# A minibinder against the helical face of Csm2

The starting design is a 77-residue minibinder that lays its first and third helices against Csm2, a CRISPR system Cms protein from Tepidiforma.

Target sequence: MTQFQRPGQGGYQGNRRPPEQQGRAAAVDATRYASEAERIIVRDDVEALIGLAERLATSGATRTSVRRLYGEARRIDFLLDQDPQRALRRARLLEPRLNYQVKRDEKLRDLGAVLAAMVQQVGKAQNEDEGKARYRRLTDFFEAVVAYLPEK

Starting binder: GPSYDLSKLSAEGREDLIEFLEFLREEDDDPERREDASEILRALRQDDFGSVSSEATRRIMDFLASLGFKRVVREAQ

Predicted structure:
Amino acid sequence: MTQFQRPGQGGYQGNRRPPEQQGRAAAVDATRYASEAERIIVRDDVEALIGLAERLATSGATRTSVRRLYGEARRIDFLLDQDPQRALRRARLLEPRLNYQVKRDEKLRDLGAVLAAMVQQVGKAQNEDEGKARYRRLTDFFEAVVAYLPEK
Amino acid sequence: GPSYDLSKLSAEGREDLIEFLEFLREEDDDPERREDASEILRALRQDDFGSVSSEATRRIMDFLASLGFKRVVREAQ
């Protein structure tokens, strides 16, 4: 798994890439919620899932913006049984989508950070079956967030 | 500034780019970015890169870099 890219394994990284002067990475900070994501995604801690979803649903994010992200998560879930390799690859693309949406709506900052941390835990799975299980816990969390959104 | 060559993309890079551009075409609120996404999608699907504007490609790929889409951007350089 990519958790242990050996330091210096690419020791011939004489790659002289210029500094990225355009297109800096977005403000989504997955490290902020890494321990919560591990509890929920890796350890299957349902009480942590429910508690975090309830807190994030009241953080001010709009119903429309949350449901837009949730729609993509659901489409990936439908693909998961039919073509799990493709579904899990698409799940990695949720992170740039989160960066996109947080740039458009700062109220998504905390939800985006949590979801990005969860996406990273899905990507760290050691095998396809674990990847599927982790992804389903991510969608369970997202469903809980949607369920707790305030009525408007 | 850097030039991008989308014909260099791996099969997986192409699929990832197509999926994200479809998202931008449907959801982005900038008309120029939607038009750029549409032009590049047509080129990717038709394997016809000679007709796509280098400016449209640069705008899209710089934007994707800003979102952390680094692998696809790197493959195209």

On the binder's first helix, Glu15, Asp16 and Glu19 form salt bridges with target Arg89 or Arg90, and Glu27 pairs with target Arg68. Binder Phe20, Phe23, Leu24, Phe63, Leu67 and Phe69 cover a patch built around target Leu93, Pro96, Arg97 and Tyr100.

The structures, and every verdict on whether binding rises, falls or holds, are computed rather than measured. Each mutant is compared with the parent sequence, meaning the best design up to that point.

## The third helix and its surroundings

Once leucine in place of Arg58 and lysine in place of Arg74 are introduced, the predicted interaction stays about the same. Neither binder position, in the third and fourth helices respectively, holds a steady contact with Csm2 before or after. The parent sequence stays.

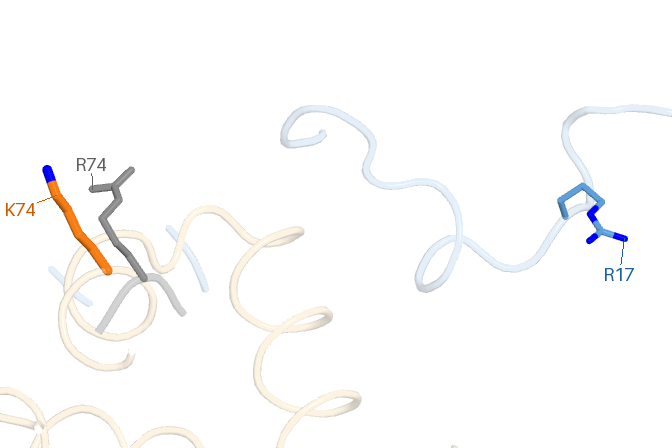
Lysine in place of binder Arg74 near target Arg17, with the old side chain gray, the new one orange and the target blue. Dashes in these pictures mark polar contacts in a single prediction; the text follows the consensus of the predictions, so the two can differ.

Per the model, leucine in place of Phe23 with serine in place of Leu67 probably impairs recognition severely. In the parent, Phe23 rests against target Arg97 and Tyr100, while Leu67 meets target Asn99, Tyr100 and Lys103. The mutant cannot be placed reliably. Shrinking two hydrophobic neighbors of the same tyrosine plausibly undermines the interface, though their effects cannot be separated.

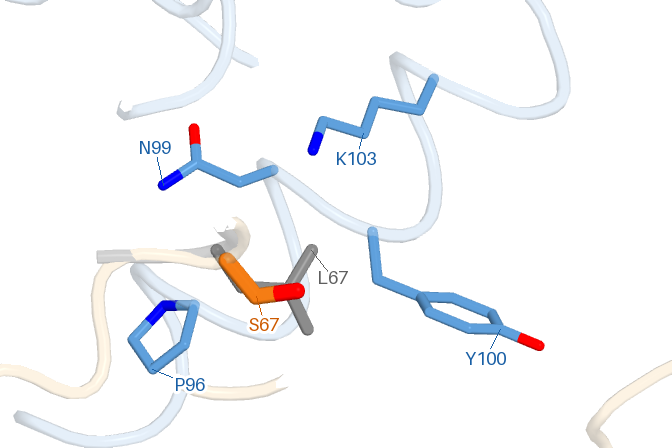
Serine in place of Leu67, laid onto the parent's pose, with target Pro96, Asn99, Tyr100 and Lys103.

Relative to the parent sequence, methionine in place of Phe63 is predicted to disfavor complex formation. Both side chains reach target Tyr100 from the third helix, but binder Phe20 loses its contact with target Pro96. In this background, a flexible chain may support the surrounding packing less well than a ring.

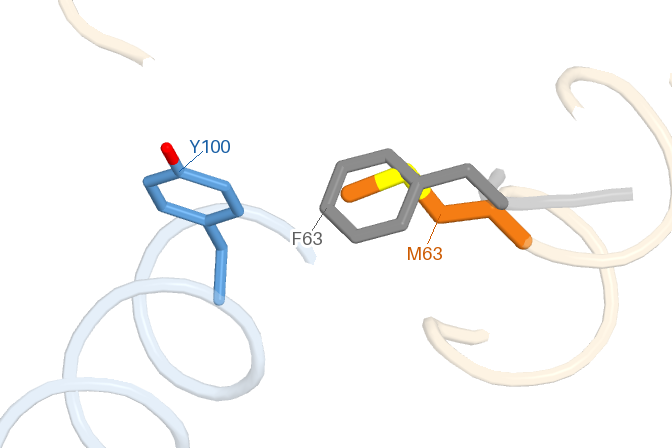
Methionine in place of Phe63, beside target Tyr100.

The mutant with serine in place of Gln46 and glutamate in place of Asp62 shows essentially unchanged predicted binding. Neither site, in the second and third helices, engages the target steadily. Elsewhere, binder Leu67 picks up target Pro96, and binder Glu27 loses a backbone hydrogen bond to target Arg104. Neither mutation is kept.

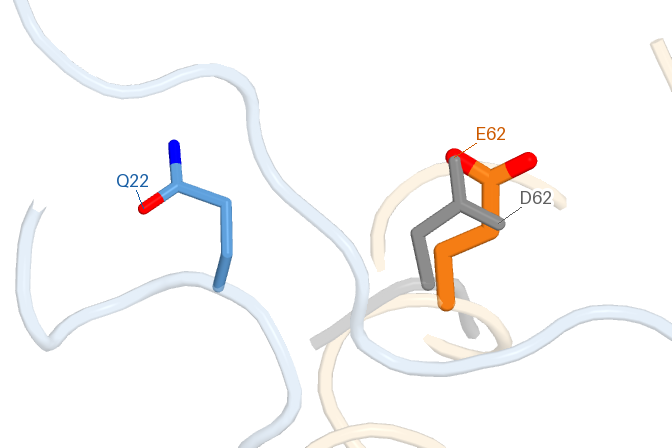
Glutamate in place of Asp62, with target Gln22.

Modelled binding with arginine in place of Ala65 and phenylalanine in place of Leu67 is impaired. Position 65 has no lasting contact either way, and Phe67 keeps leucine's partners, including the backbone hydrogen bond to target Asn99. However, binder Asp28 stops packing against target Tyr100, and binder Ser66 loses its hydrogen bond to target Lys103. The larger ring may disturb its neighbors, but the arginine could also contribute.

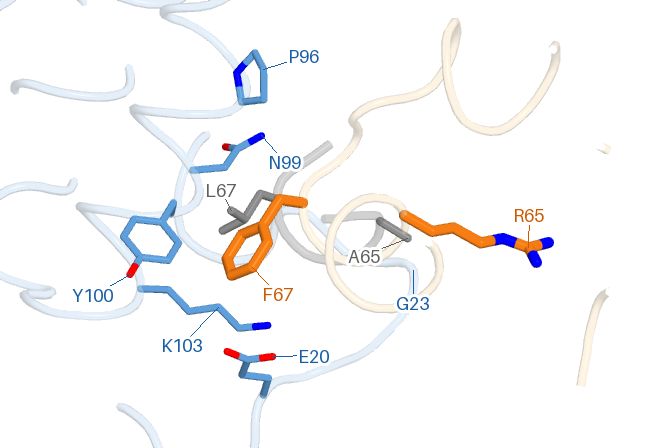
Phenylalanine in place of Leu67 and arginine in place of Ala65, with target residues including Pro96, Asn99, Tyr100 and Lys103.

Phenylalanine in place of Met61 is expected to make the binder neither tighter nor looser. Binder Leu67 gains a contact with target Pro96, but position 61 itself stays out of the interface, so the ring has no evident job there. The starting design remains the parent.

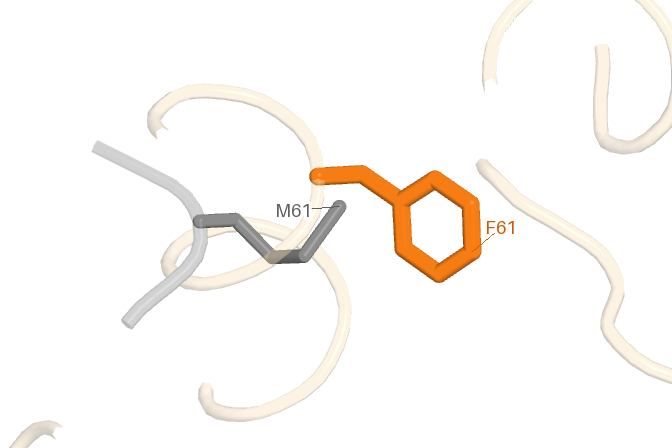
Phenylalanine in place of Met61, with no target residue near enough to draw.

## The loop after the third helix

Once lysine in place of Gly68 is introduced, the predicted interaction strengthens. Glycine offers no side chain in this loop, whereas lysine lies against target Ala27, and neighboring Leu67 now meets target Pro96. The lysine's long hydrocarbon stem may usefully extend the interface, even though binder Glu27 loses its salt bridge to target Arg68 and its backbone hydrogen bond to target Arg104. Lys68 joins the parent sequence.

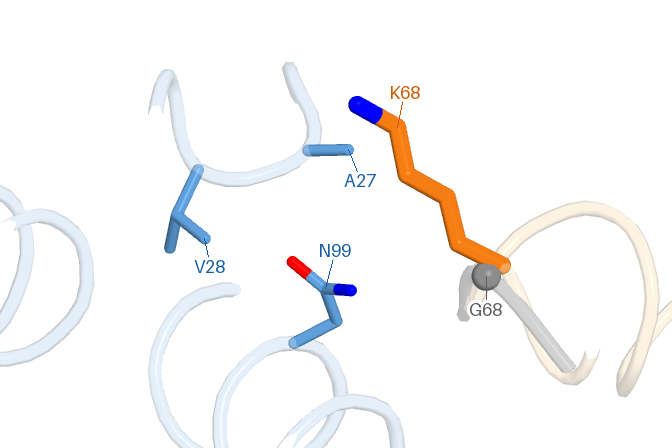
Lysine in place of Gly68, the old binder laid onto the new pose, with target Ala27, Val28 and Asn99.

## The target's arginine cluster and Tyr100

Per the model, aspartate in place of Pro2 with lysine in place of Glu15 probably leaves recognition intact. Position 2 makes no steady contact. Lys15 gives up the salt bridge to target Arg89 but still leans against that residue, which suggests this charge pair is dispensable in the current parent. Neither mutation is carried forward.

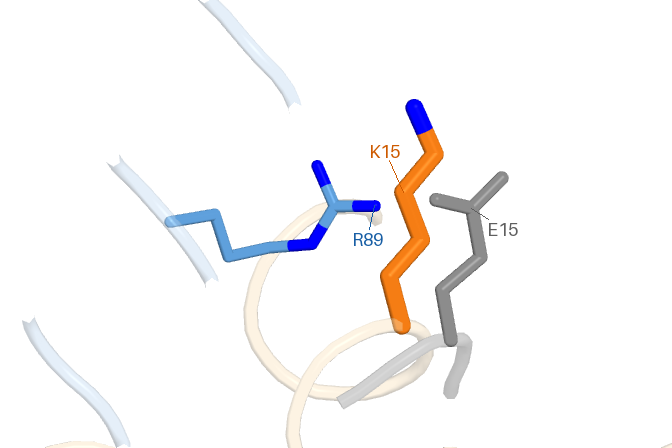
Lysine in place of Glu15, beside target Arg89.

Against the parent sequence, glycine in place of Glu19 with threonine in place of Glu27 seems, in the model, to disfavor complex formation. Glu19 pairs with target Arg89 and Arg90, whereas glycine only grazes target Arg97. Position 27 skims target Tyr100 and Arg104 either way. The lost charge pairs and glycine's poor helix propensity may outweigh a new salt bridge from binder Glu15 to target Arg86, although threonine may share the blame.

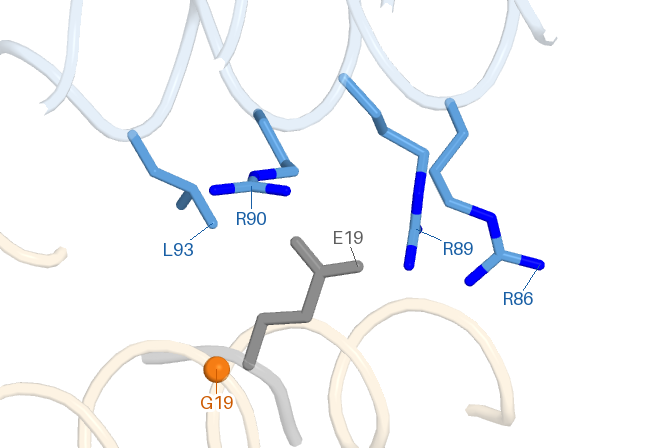
Glycine in place of Glu19, with target Arg86, Arg89, Arg90 and Leu93.

The mutant with histidine in place of Phe63 shows reduced predicted binding. Where phenylalanine packs against target Tyr100, histidine merely brushes it and target Lys103. The binder shifts, and its Asp28 loses a hydrogen bond to that tyrosine. A smaller, more polar ring seems a poor match for this patch.

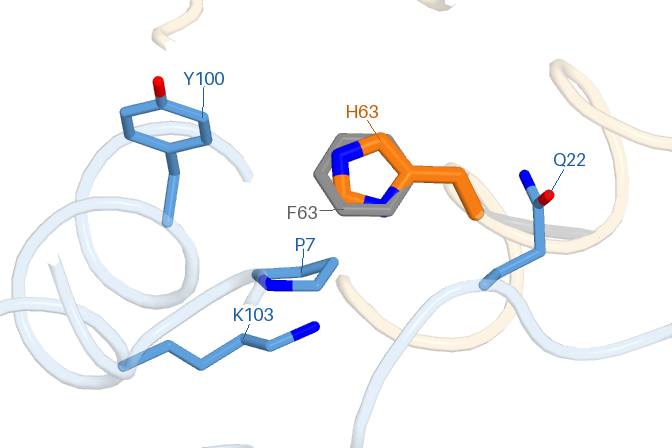
Histidine in place of Phe63, the old binder laid onto the new pose, with target Pro7, Gln22, Tyr100 and Lys103.

Computed binding with tyrosine in place of Glu19 and methionine in place of Phe63 is improved. Tyr19 trades glutamate's salt bridges for a hydrogen bond to target Glu72, while its ring lies against target Arg90 and Leu93. Binder Glu12 and Glu15 gain salt bridges to target Arg89 and Arg86, respectively, and Met63 keeps the contact with target Tyr100.

Tyrosine suits a site that offers both nonpolar surface and a hydrogen bond acceptor. Methionine alone was unfavorable in an earlier parent, which hints that the tyrosine matters, but neither is tested alone here. Both enter the parent sequence.

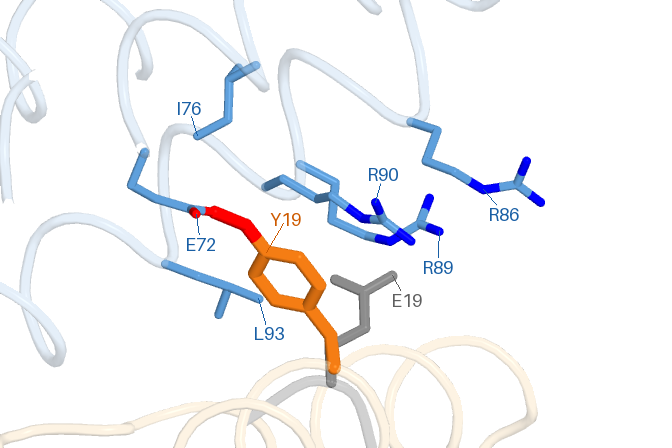
Tyrosine in place of Glu19, with target Glu72, Ile76, Arg86, Arg89, Arg90 and Leu93.

## The first helix and the scaffold around it

Phenylalanine in place of Ala37 with glutamate in place of Gly50 is predicted to make a tighter binder. Neither position, in the second helix and the following loop, touches the target steadily, so direct contacts do not explain the result. The effect may be indirect: binder Glu15 now packs against target Arg86, binder Phe23 reaches target Gln101, and binder Glu27 regains its backbone hydrogen bond to target Arg104. Both mutations are kept.

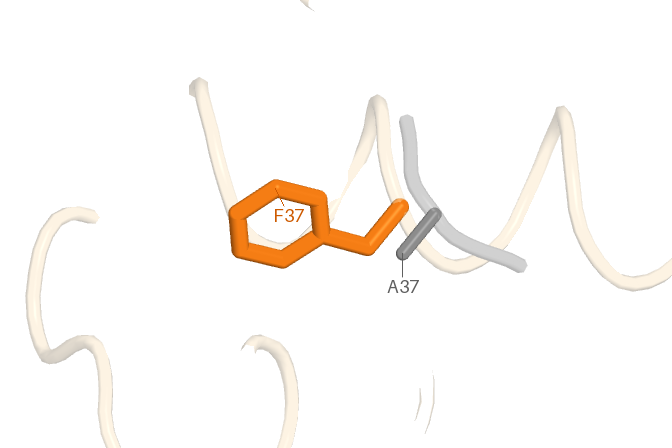
Phenylalanine in place of Ala37, with no target residue within drawing range.

Once isoleucine in place of Tyr19 is introduced, the modelled interaction weakens. Isoleucine still meets target Arg90 and Leu93, but loses both the packing and the hydrogen bond with target Glu72. Binder Glu15 also stops packing against target Arg86. This single mutation suggests that tyrosine's reach and hydroxyl add something beyond hydrophobic bulk.

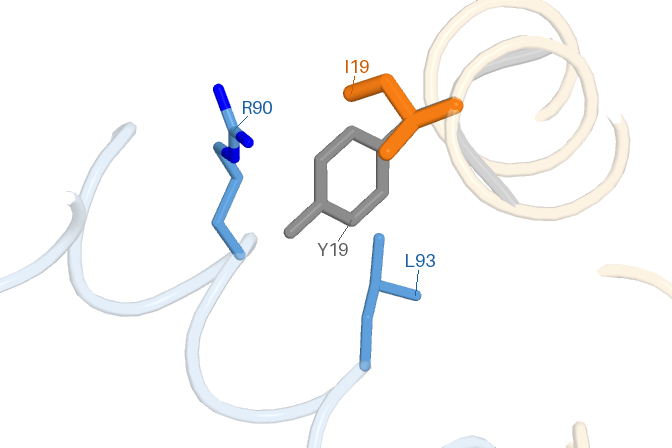
Isoleucine in place of Tyr19, the old binder laid onto the new pose, with target Arg90 and Leu93.

According to the model, serine in place of Asp16 with valine in place of Phe20 probably impairs recognition greatly. Ser16 retains contact with target Leu93 but loses the salt bridge and packing with target Arg89. Val20 touches target Leu93 instead of Pro96 and Arg97, and binder Phe23 comes away from target Tyr100. A charge pair and central aromatic packing vanish together, so either could dominate.

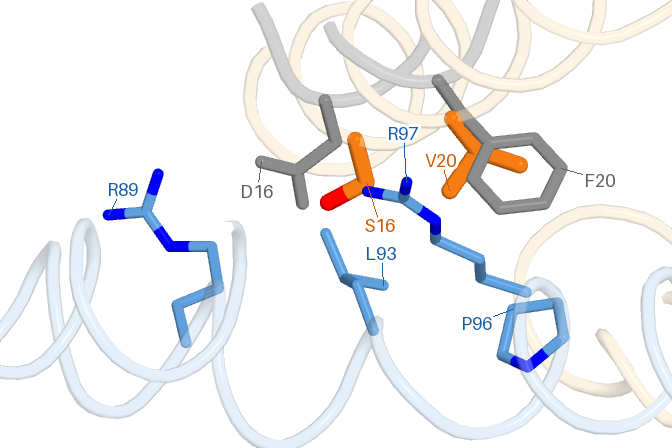
Serine in place of Asp16 and valine in place of Phe20, with target Arg89, Leu93, Pro96 and Arg97.

Relative to the parent sequence, glutamine in place of Leu24 with asparagine in place of Asp29 is predicted to disfavor complex formation strongly. Gln24 still meets target Tyr100 and adds a hydrogen bond to target Arg97, while loop position 29 only grazes target Arg104 in either form. Meanwhile, binder Phe23 leaves target Tyr100 and Gln101 for Glu72. The added hydrogen bonding apparently cannot pay for that rearrangement.

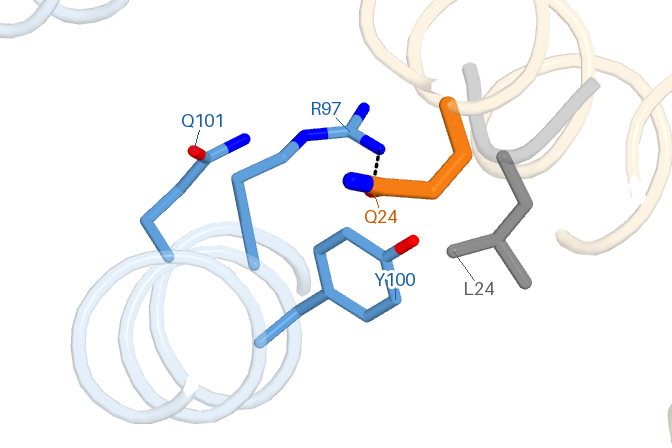
Glutamine in place of Leu24, with target Arg97, Tyr100 and Gln101.

The mutant with phenylalanine in place of Leu24 shows sharply reduced computed binding. Position 24 still contacts target Tyr100, and binder Glu27 gains polar contacts with target Arg97 and Gln101, but binder Phe23 makes the same switch to target Glu72. Since this happens with both a polar and an aromatic replacement, leucine's particular shape probably helps seat Phe23.

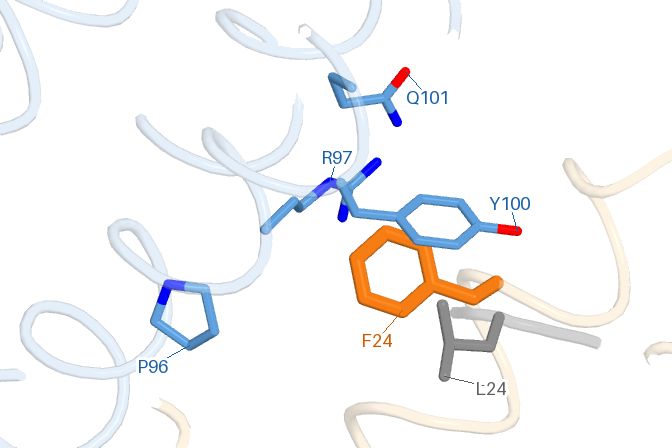
Phenylalanine in place of Leu24, with target Pro96, Arg97, Tyr100 and Gln101.

Predicted binding with isoleucine in place of Glu27 is impaired. In this parent, glutamate makes a salt bridge to target Arg68 and a backbone hydrogen bond to target Arg104. Isoleucine settles against target Tyr100 instead, binder Met63 loses that tyrosine, and binder Arg33 ends up near the likewise positive target Arg104. This basic edge appears to suit an acid better than a hydrophobe.

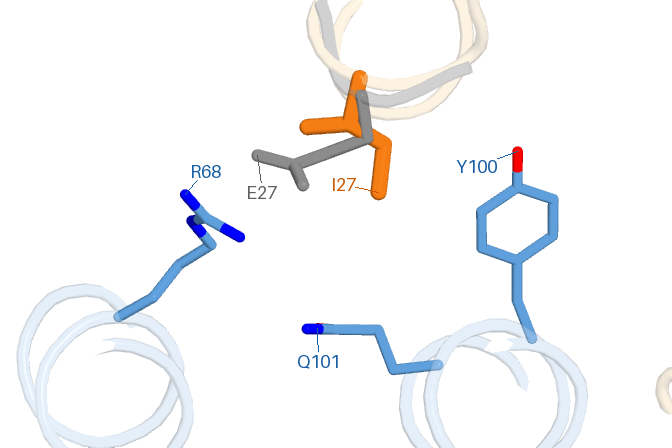
Isoleucine in place of Glu27, with target Arg68, Tyr100 and Gln101.

Lysine in place of Glu15 with histidine in place of Met63 is expected to make a much looser binder. Salt bridges to target Arg86 and Arg89 give way to a positive charge beside Arg86. His63 scarcely reaches target Tyr100, and binder Asp28 loses its hold on that residue. Histidine was unfavorable before, while Lys15 was tolerated in an earlier parent. The charge reversal may cost more now that Glu15 also pairs with target Arg86, but this mutant cannot separate the two effects.

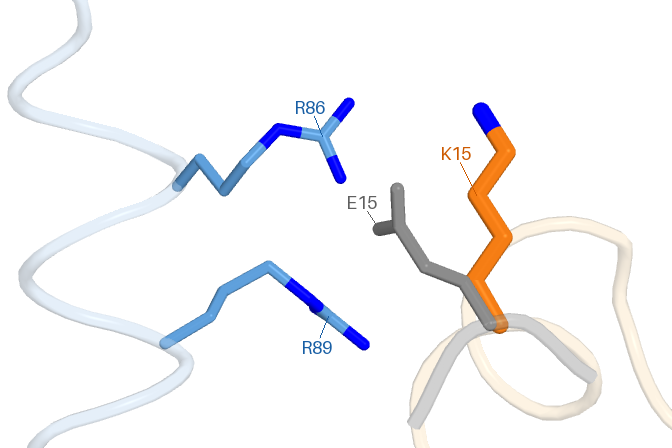
Lysine in place of Glu15, with target Arg86 and Arg89.

## The whole interface

The best design carries Tyr19, Phe37, Glu50, Met63 and Lys68. It is predicted to bind far better than the starting design, and its interface is modelled with confidence.

Final binder: GPSYDLSKLSAEGREDLIYFLEFLREEDDDPERREDFSEILRALRQDDFESVSSEATRRIMDMLASLKFKRVVREAQ

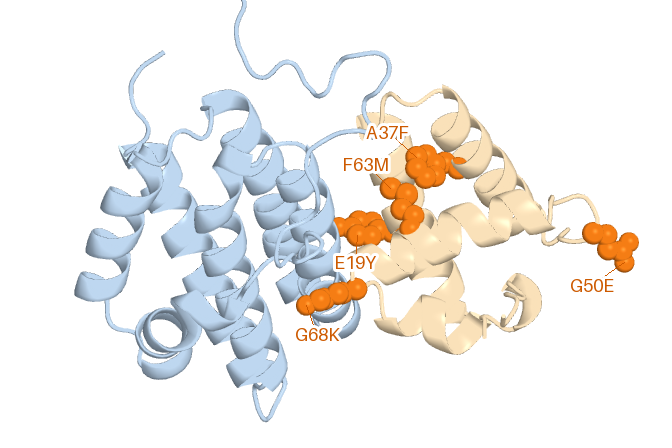
The final complex, with the target pale blue, the binder pale orange and the side chains that differ from the start as orange spheres.

The predictions favor a closely fitted hydrophobic center over target Leu93, Pro96, Arg97 and Tyr100. On the binder, that means aromatic rings at 20, 23 and 69, leucines at 24 and 67, and a nonpolar residue at 63, where methionine is favored only in combination with Tyr19. Support for Phe20, Phe23 and Leu67 comes from double mutants, and for Phe69 from its contacts alone.

Around that center, they favor acids at binder positions 12, 15 and 16 facing target Arg86 and Arg89, and at 27 facing target Arg68. Binder Tyr19 reaches target Glu72, binder Asp28 hydrogen-bonds to target Tyr100, and binder Lys68 extends the contact to target Ala27. The predictions argue against histidine at 63, glutamine or phenylalanine at 24, isoleucine at 19 or 27, and shrinking the central hydrophobic side chains. Above all, they disfavor changes that pull Phe23 off target Tyr100, even when new polar contacts appear in exchange.